Remodelling a Minibinder for an Acyl Carrier Protein

The target, an acyl carrier protein from an unclassified Streptomyces: MTDLDRSTLLDQLLRYVREELATGVPSDLITADSQLLELGVLDSVRTARLLAHIRTTYGVRVPPVHMTGEHFRTPATITDLILRLGSQTASL

The starting design, a 91-residue minibinder: SELKEAIEDALEFLEFQINKFIKFLENPSKSKISKEYIKIFKEHVRNRIKIIKKLFKEKDYDKAAKELEELAEEWLERVMEFLEEEEEEEQ

Computed backbone of the complex, before any changes:
Amino acid sequence: MTDLDRSTLLDQLLRYVREELATGVPSDLITADSQLLELGVLDSVRTARLLAHIRTTYGVRVPPVHMTGEHFRTPATITDLILRLGSQTASL
Amino acid sequence: SELKEAIEDALEFLEFQINKFIKFLENPSKSKISKEYIKIFKEHVRNRIKIIKKLFKEKDYDKAAKELEELAEEWLERVMEFLEEEEEEEQ
């Protein structure tokens, strides 16, 4: 089955966002439902960094047709995207 | 219809992301990239988006999706090249 656990992945993603992307923002203001695009946490460079992080850490390449504002709106929606894409591919 | 909506949403997101990247490159406090490179890159992107929109208007969704994929890969490659150059200059 899949090696990814949703709660673990969400916690890891939240940590990455807090520590690498949203530096200077108090960590408790960034939650699973925080709107990363509207808050300005995800700009173009940070979104590309996040995509590279997802690929290198989880082995998941996000297809461009899934690179949408809806999928990248919050840490929760990004987590669900990673899980969906990871369950659809058996290998890296 | 699902492919049509996916292309619309993804093109909107990609267009937004690339325009933000260009604006980032145009800021001399954040990027040392030449104005001539940025001008060429902007024209290149503009032409690629025109092709995608033309294919979409013609309802050639398979080709539109393929062109969208190629532009997205180019955007990611350009950002990663910028990050690699930044690391080299910090040495």

The site centred on a target helix bearing Ser44, Val45, Thr47, Ala48, Arg49, Leu51 and Ala52. Nearby lay the target's Leu37, Pro64, Val65 and Phe72, along with the loop residues Asp43, Arg61, Met67, Thr68 and Gly69. The binder met this surface with its first and third helices.

Structures and outcomes alike were computed, not measured, with each effect resting on a model's assessment of the interface. Every step was compared with the parent sequence, meaning the best design up to that point.

The first step changed phenylalanine 21 to histidine and alanine 72 to leucine. Predicted binding worsened. Phe21, on the first helix, had rested against the target's Val45, and Ala72, on the third, against its Pro64. The variant could not be placed reliably. Histidine may have been too polar or leucine too bulky, but the two effects could not be separated.

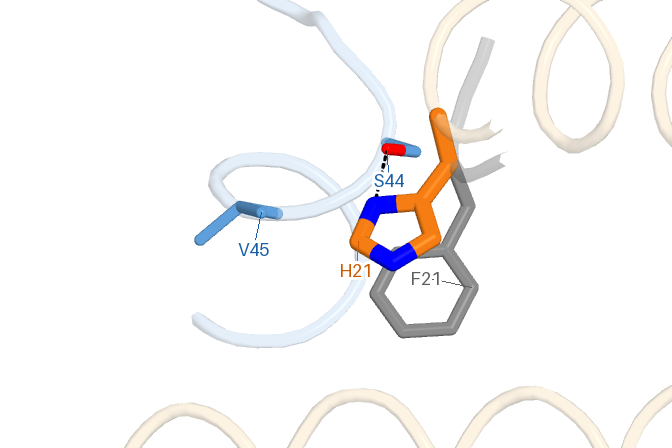
Phenylalanine 21 to histidine near Ser44 and Val45, with the old side chain gray, the new one orange and target residues blue. Each close-up shows one of several predicted models, with close polar atoms joined by dashes; some don't hold up in repeat predictions, and the text doesn't count them.

Next came lysine 20 to glutamine, on the first helix. The modelled interaction gained strength over the parent sequence. Lys20 had only grazed the target's Ser44, whereas Gln20 lay against Asp43 and hydrogen-bonded to the Ser44 backbone. A shorter side chain ending in an amide apparently suited this spot, even beside an acidic residue. The variant became the parent sequence.

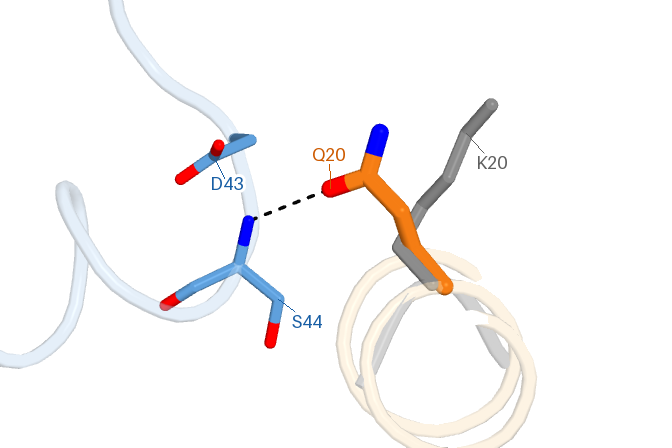
Lysine 20 to glutamine beside the target's Asp43 and Ser44.

On the third helix, glutamate 69 was changed to glutamine and leucine 76 to aspartate. With these swaps, the binder was predicted to bind far less tightly. Glu69 had touched the target's Pro64, and Leu76 had covered its Ala48 and Leu51. No dependable arrangement emerged for the variant. Burying a charge against nonpolar residues is costly, which made Asp76 the likelier cause, although neither swap was tried alone.

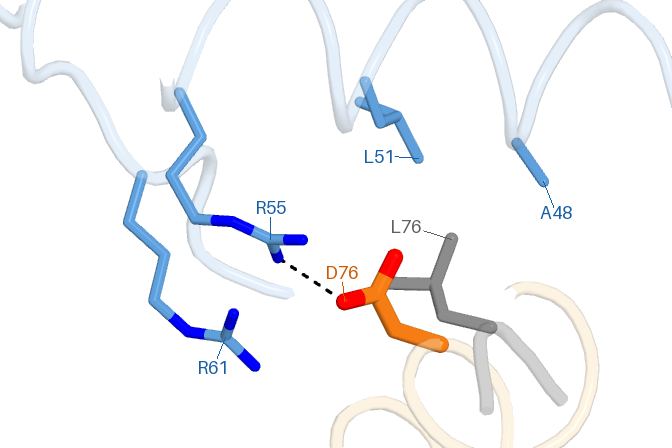
Leucine 76 to aspartate, with the target's Ala48, Leu51, Arg55 and Arg61.

Phenylalanine 24 to arginine, set against the parent sequence, gave roughly a tie in predicted binding. Both side chains reached from the first helix to the target's Val45. The hydrocarbon stem of arginine could presumably stand in for the ring at such a light contact. Phe24 stayed.

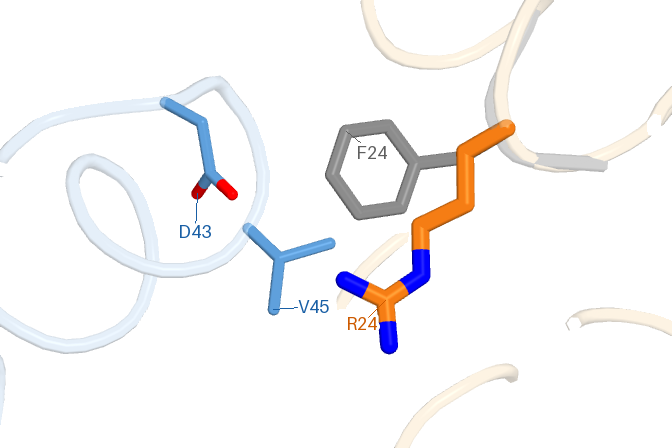
Phenylalanine 24 to arginine near the target's Asp43 and Val45.

Alanine 10, also on the first helix, was then changed to lysine. Computed binding worsened. Ala10 had sat against the target's Val65, while Lys10 reached Thr68 and bonded to the Pro64 backbone. The binder's Asp9 and Gln17 gained hydrogen bonds to the target backbone, but Asp9 lost its packing on Thr68, and both Phe13 and Gln17 lost theirs on Thr47. The long lysine may have shifted the helix, trading close fit for polar bonds of less value.

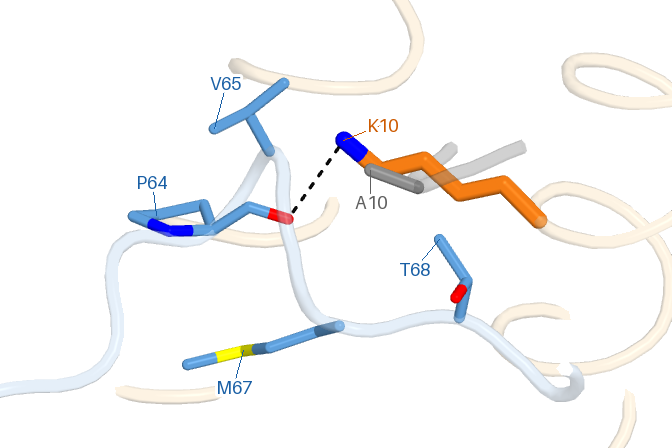
Alanine 10 to lysine among the target's Pro64, Val65, Met67 and Thr68.

The following step changed tryptophan 75 to glutamate. The predicted interaction lost strength. From the third helix, Trp75 had hydrogen-bonded to the target's Ser44 and lain across Ser44, Thr47, Ala48 and Leu51. Glu75 made no lasting contact, and the binder's Gln20 lost its bond to Ser44. A new salt bridge from the binder's Glu87 to the target's Arg49 evidently could not make up for the missing ring.

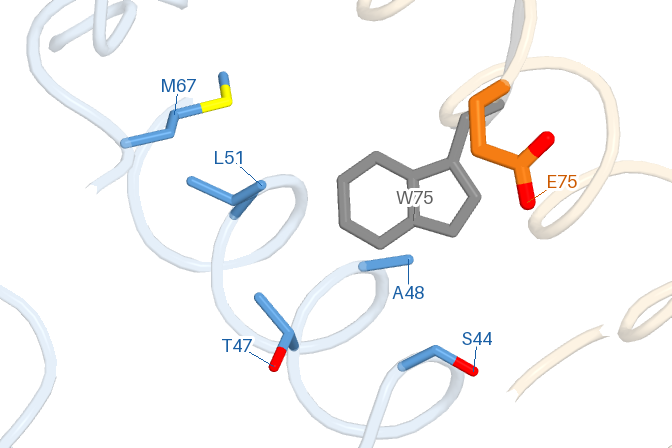
Tryptophan 75 to glutamate, with the target's Ser44, Thr47, Ala48, Leu51 and Met67.

Phenylalanine 13 to tyrosine, phenylalanine 21 to glycine and glutamate 69 to methionine were made together. The binder was expected to hold the target far less tightly, and its position became uncertain. Phe13, on the first helix, had nestled among the target's Leu37, Thr47, Met67, Thr68, Gly69 and Phe72, while Phe21 met Val45 and Glu69 met Pro64. A buried hydroxyl, a helix loosened by glycine or the lost charge could each have contributed.

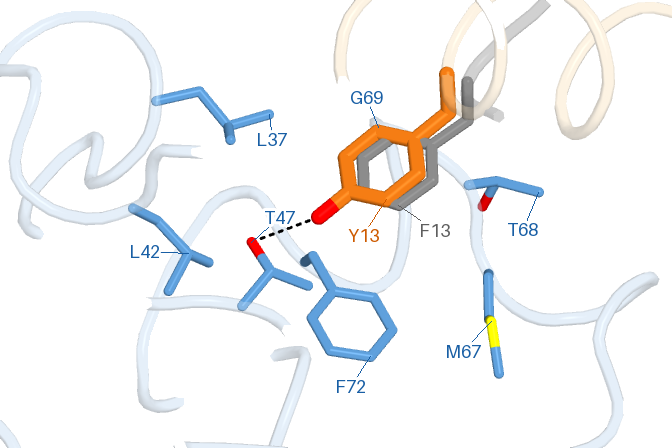
Phenylalanine 13 to tyrosine amid the target's Leu37, Leu42, Thr47, Met67, Thr68, Gly69 and Phe72.

When glutamate 69 to phenylalanine was tried, the advantage in predicted binding went to the parent sequence. Glu69 had lain against the target's Pro64, and the variant gave no trustworthy complex. In the starting model Glu69 had also formed a salt bridge with the target's Arg61, though this was not seen in the parent. An acid may therefore have suited the surroundings better than an uncharged ring.

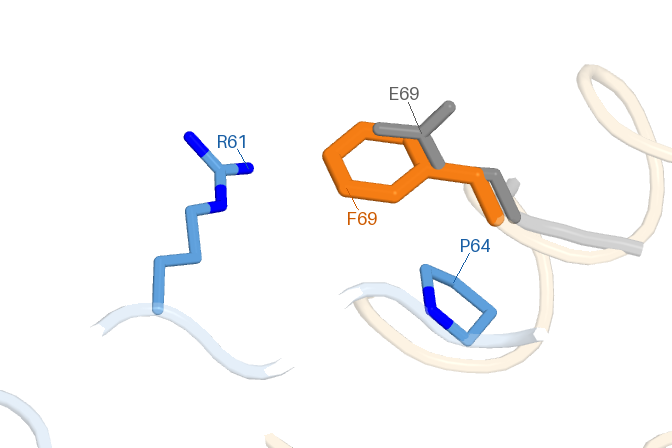
Glutamate 69 to phenylalanine beside the target's Arg61 and Pro64.

Another step changed phenylalanine 13 to valine. Binding was predicted to worsen. The contacts of Phe13 with the pocket between the target's Leu37, Met67 and Phe72 gave way to an uncertain placement. Valine is nonpolar too, but it was probably too short to fill the space, and its branched shape is less comfortable in a helix.

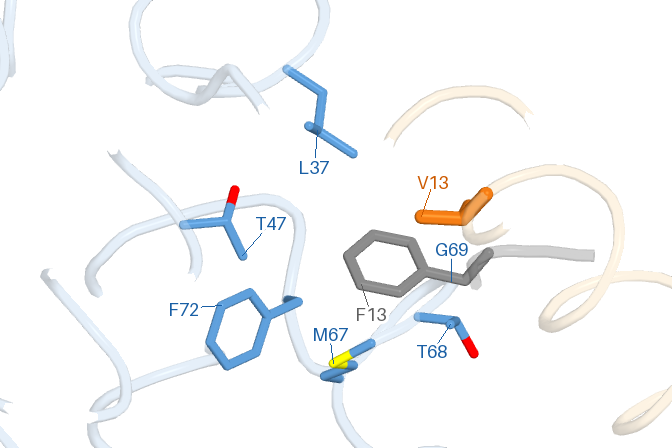
Phenylalanine 13 to valine, with the target's Leu37, Thr47, Met67, Thr68, Gly69 and Phe72.

Tryptophan 75 was next changed to leucine. The computed interaction was weaker than that of the parent sequence. Like glutamate, leucine kept no steady hold on the target surface from Ser44 to Leu51. The binder's Gln17 and Gln20 each lost a hydrogen bond to Ser44, and its Phe21 left Val45, gaining a backbone bond to Ser44 instead. Nonpolar character alone seemed insufficient here without the reach and hydrogen-bond donor of tryptophan.

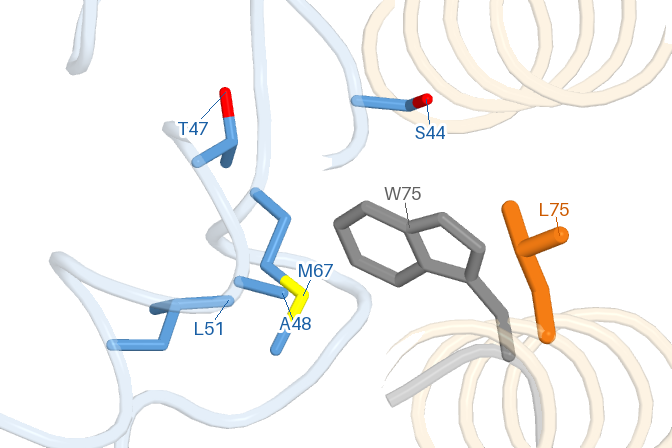
Tryptophan 75 to leucine, with the target's Ser44, Thr47, Ala48, Leu51 and Met67.

With leucine 68 changed to alanine on the third helix, the binder appeared in the model to bind less tightly. Leu68 had packed against the target's Val65, but Ala68 merely brushed Pro64. The binder's Asp9 also came away from Thr68, while its Glu73 gained a salt bridge to the target's Arg55. As at position 75, a new charge pair did not seem to repay lost packing.

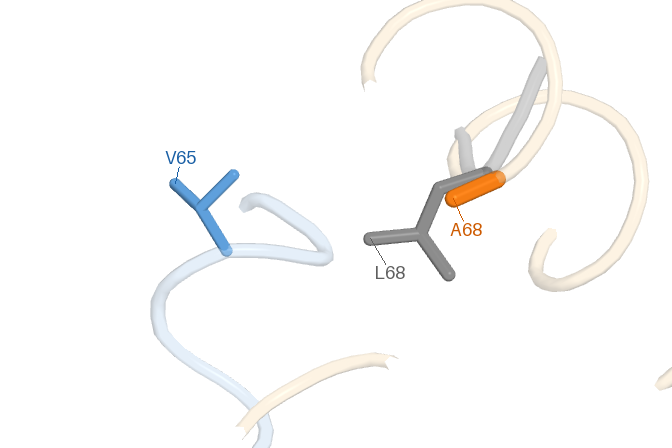
Leucine 68 to alanine near the target's Val65.

Phenylalanine 13 to histidine left the parent sequence with a large advantage in predicted binding. Where Phe13 had occupied the pocket bounded by the target's Leu37, Met67 and Phe72, the variant found no reliable fit. Histidine retains a flat ring, but a smaller and more polar one. Taken with valine, this suggested that the pocket needed both bulk and nonpolar character.

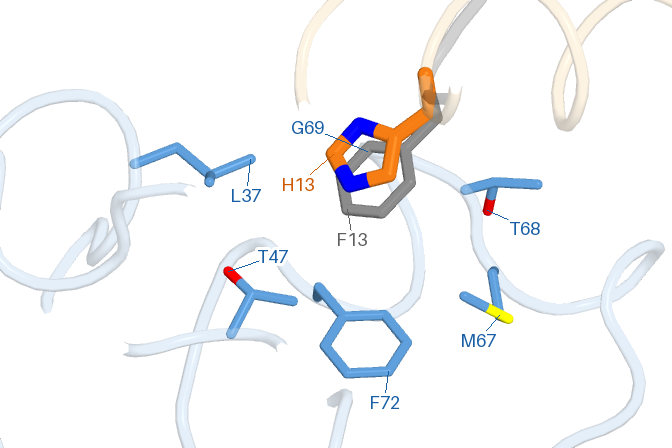
Phenylalanine 13 to histidine, with the target's Leu37, Thr47, Met67, Thr68, Gly69 and Phe72.

Glutamine 17, one helical turn along, was changed to leucine. Predicted binding improved greatly. Gln17 had touched the target's Thr47 and hydrogen-bonded to Ser44 through both its side chain and its backbone. Leu17 kept the backbone bond and packed against both residues. Although the binder's Phe13 lost touch with Thr47 and its Leu76 with Leu51, the swap was carried forward. Leucine probably fitted this sheltered spot without the cost of stripping water from an amide, and it also favors a helix.

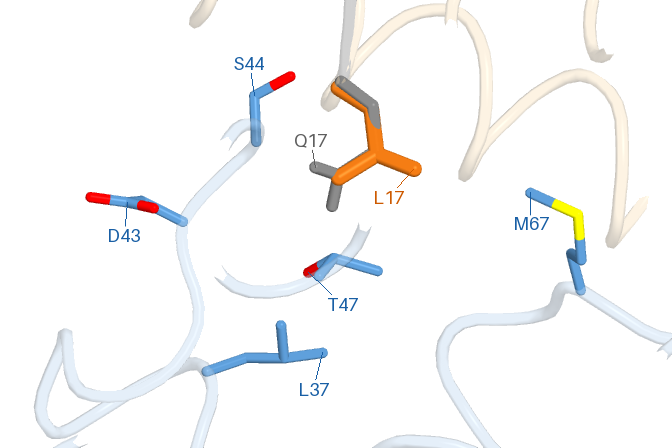
Glutamine 17 to leucine among the target's Leu37, Asp43, Ser44, Thr47 and Met67.

The next step combined aspartate 9 to alanine, lysine 23 to phenylalanine and tyrosine 37 to glutamate. The modelled interaction gained strength, and all three swaps entered the parent sequence. Ala9 touched the target's Thr68 just as Asp9 had. Binder positions 23 and 37, on the first and second helices, made no persistent target contact before or after, though the binder's Phe82 now reached Val45. These contacts did not reveal which swap mattered.

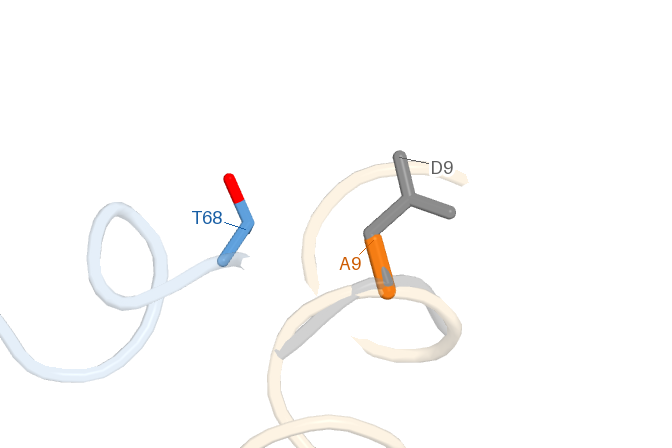
Aspartate 9 to alanine beside the target's Thr68.

With arginine 78 changed to glycine, the binder was predicted to bind about as tightly as before. Neither residue engaged the target from this position on the third helix, which may explain the indifference. Glycine generally destabilizes helices, but no penalty was evident in the computed binding. Arg78 was retained.

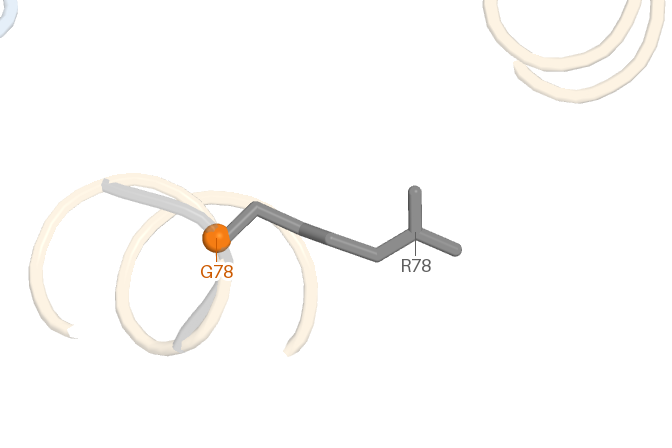
Arginine 78 to glycine, with no target residue close enough to be drawn.

Glutamate 2 to proline and leucine 76 to phenylalanine were introduced together. The advantage in predicted binding went to the variant, which became the parent sequence. Position 2, at the start of the first helix, stayed clear of the target. Leu76 had by now been touching only the target's Ala48, whereas Phe76 spread across Ala48, Leu51 and Ala52. Broader cover of this nonpolar patch was a plausible cause, although a contribution from the proline could not be excluded.

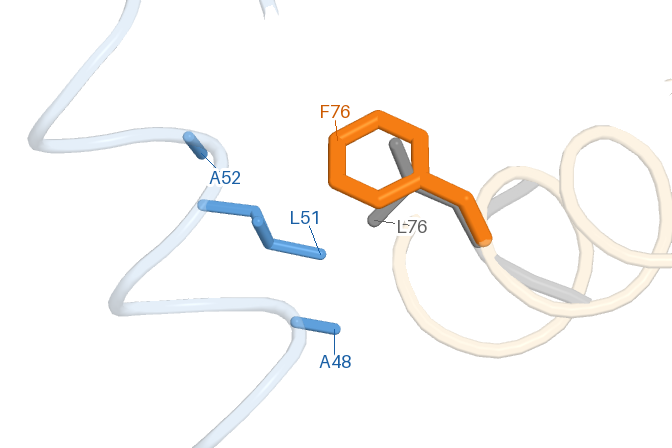
Leucine 76 to phenylalanine over the target's Ala48, Leu51 and Ala52.

Leucine 14 was then changed to isoleucine and glutamate 90 to alanine. Predicted binding held about level. Unlike Leu14, Ile14 reached from the first helix to the target's Pro64 and Met67, but the binder's Leu68 lost its contact with Val65, so gain and loss may have cancelled. Position 90, near the chain's end, remained off the interface. Neither swap was kept.

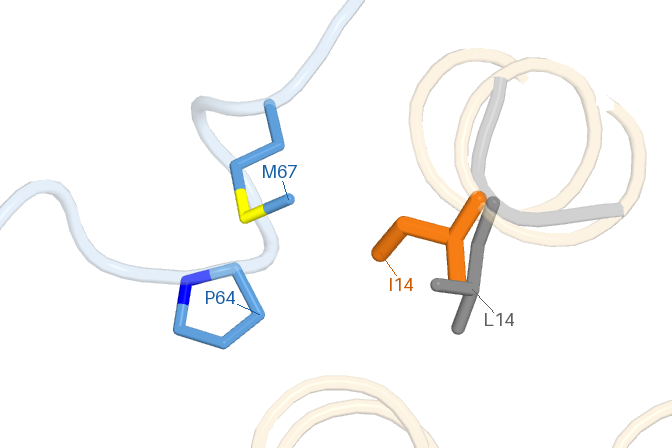
Leucine 14 to isoleucine near the target's Pro64 and Met67.

With leucine 83 changed to valine, the computed interaction kept roughly the strength of the parent sequence. Leu83, late in the third helix, had packed against the target's Val45 and Arg49, while the shorter Val83 only skimmed Val45. This packing at the edge of the site apparently contributed little. Leu83 remained.

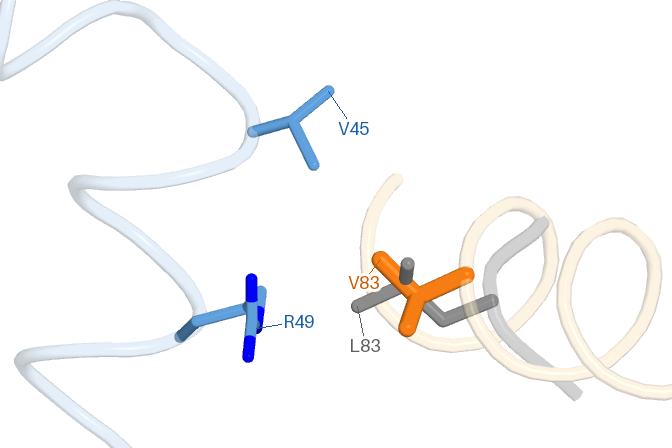
Leucine 83 to valine beside the target's Val45 and Arg49.

The best design overall carried proline 2, alanine 9, leucine 17, glutamine 20, phenylalanine 23, glutamate 37 and phenylalanine 76. Its interface was modelled with confidence, and it was predicted to bind far better than the starting design.

Its sequence was: SPLKEAIEAALEFLEFLINQFIFFLENPSKSKISKEEIKIFKEHVRNRIKIIKKLFKEKDYDKAAKELEELAEEWFERVMEFLEEEEEEEQ

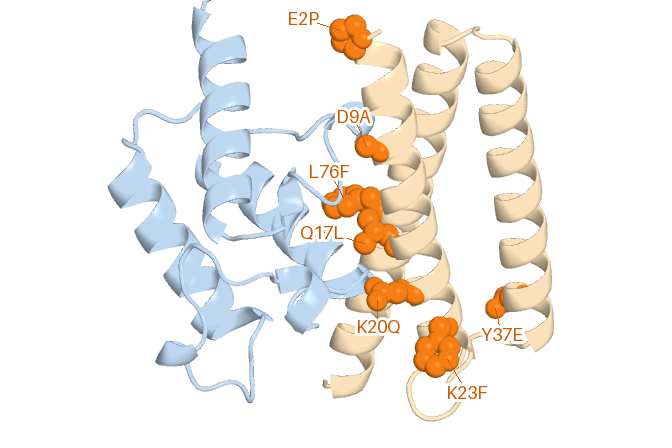
The whole final complex, with the target pale blue, the binder pale orange and side chains that differ from the start as orange spheres.

For this target, the predictions favored a largely nonpolar interface built on two aromatic anchors. The binder's Phe13 filled the pocket between the target's Leu37, Met67 and Phe72, and its Trp75 covered Thr47, Ala48, Leu51 and Met67 while hydrogen-bonding to Ser44. Around these, the models preferred leucine at binder position 17 against Ser44 and Thr47, glutamine at 20 for the Ser44 backbone, and a small alanine at 10 with a larger leucine at 68 against Val65. Phenylalanine at 76 was favored too, on the evidence of a paired swap. Glu69 and Glu73 supplied acidic partners for the target's Arg61 in the best design, while binder positions 24, 78 and 83 tolerated the swaps tried.

The predictions argued against smaller or more polar replacements for either anchor, a long charged side chain at 10, a trimmed one at 68 and an aromatic ring at 69. Less certainly, they disfavored a charge at 76 and the loss of Phe21. Above all, they favored preserving close packing over trading it for extra hydrogen bonds or salt bridges.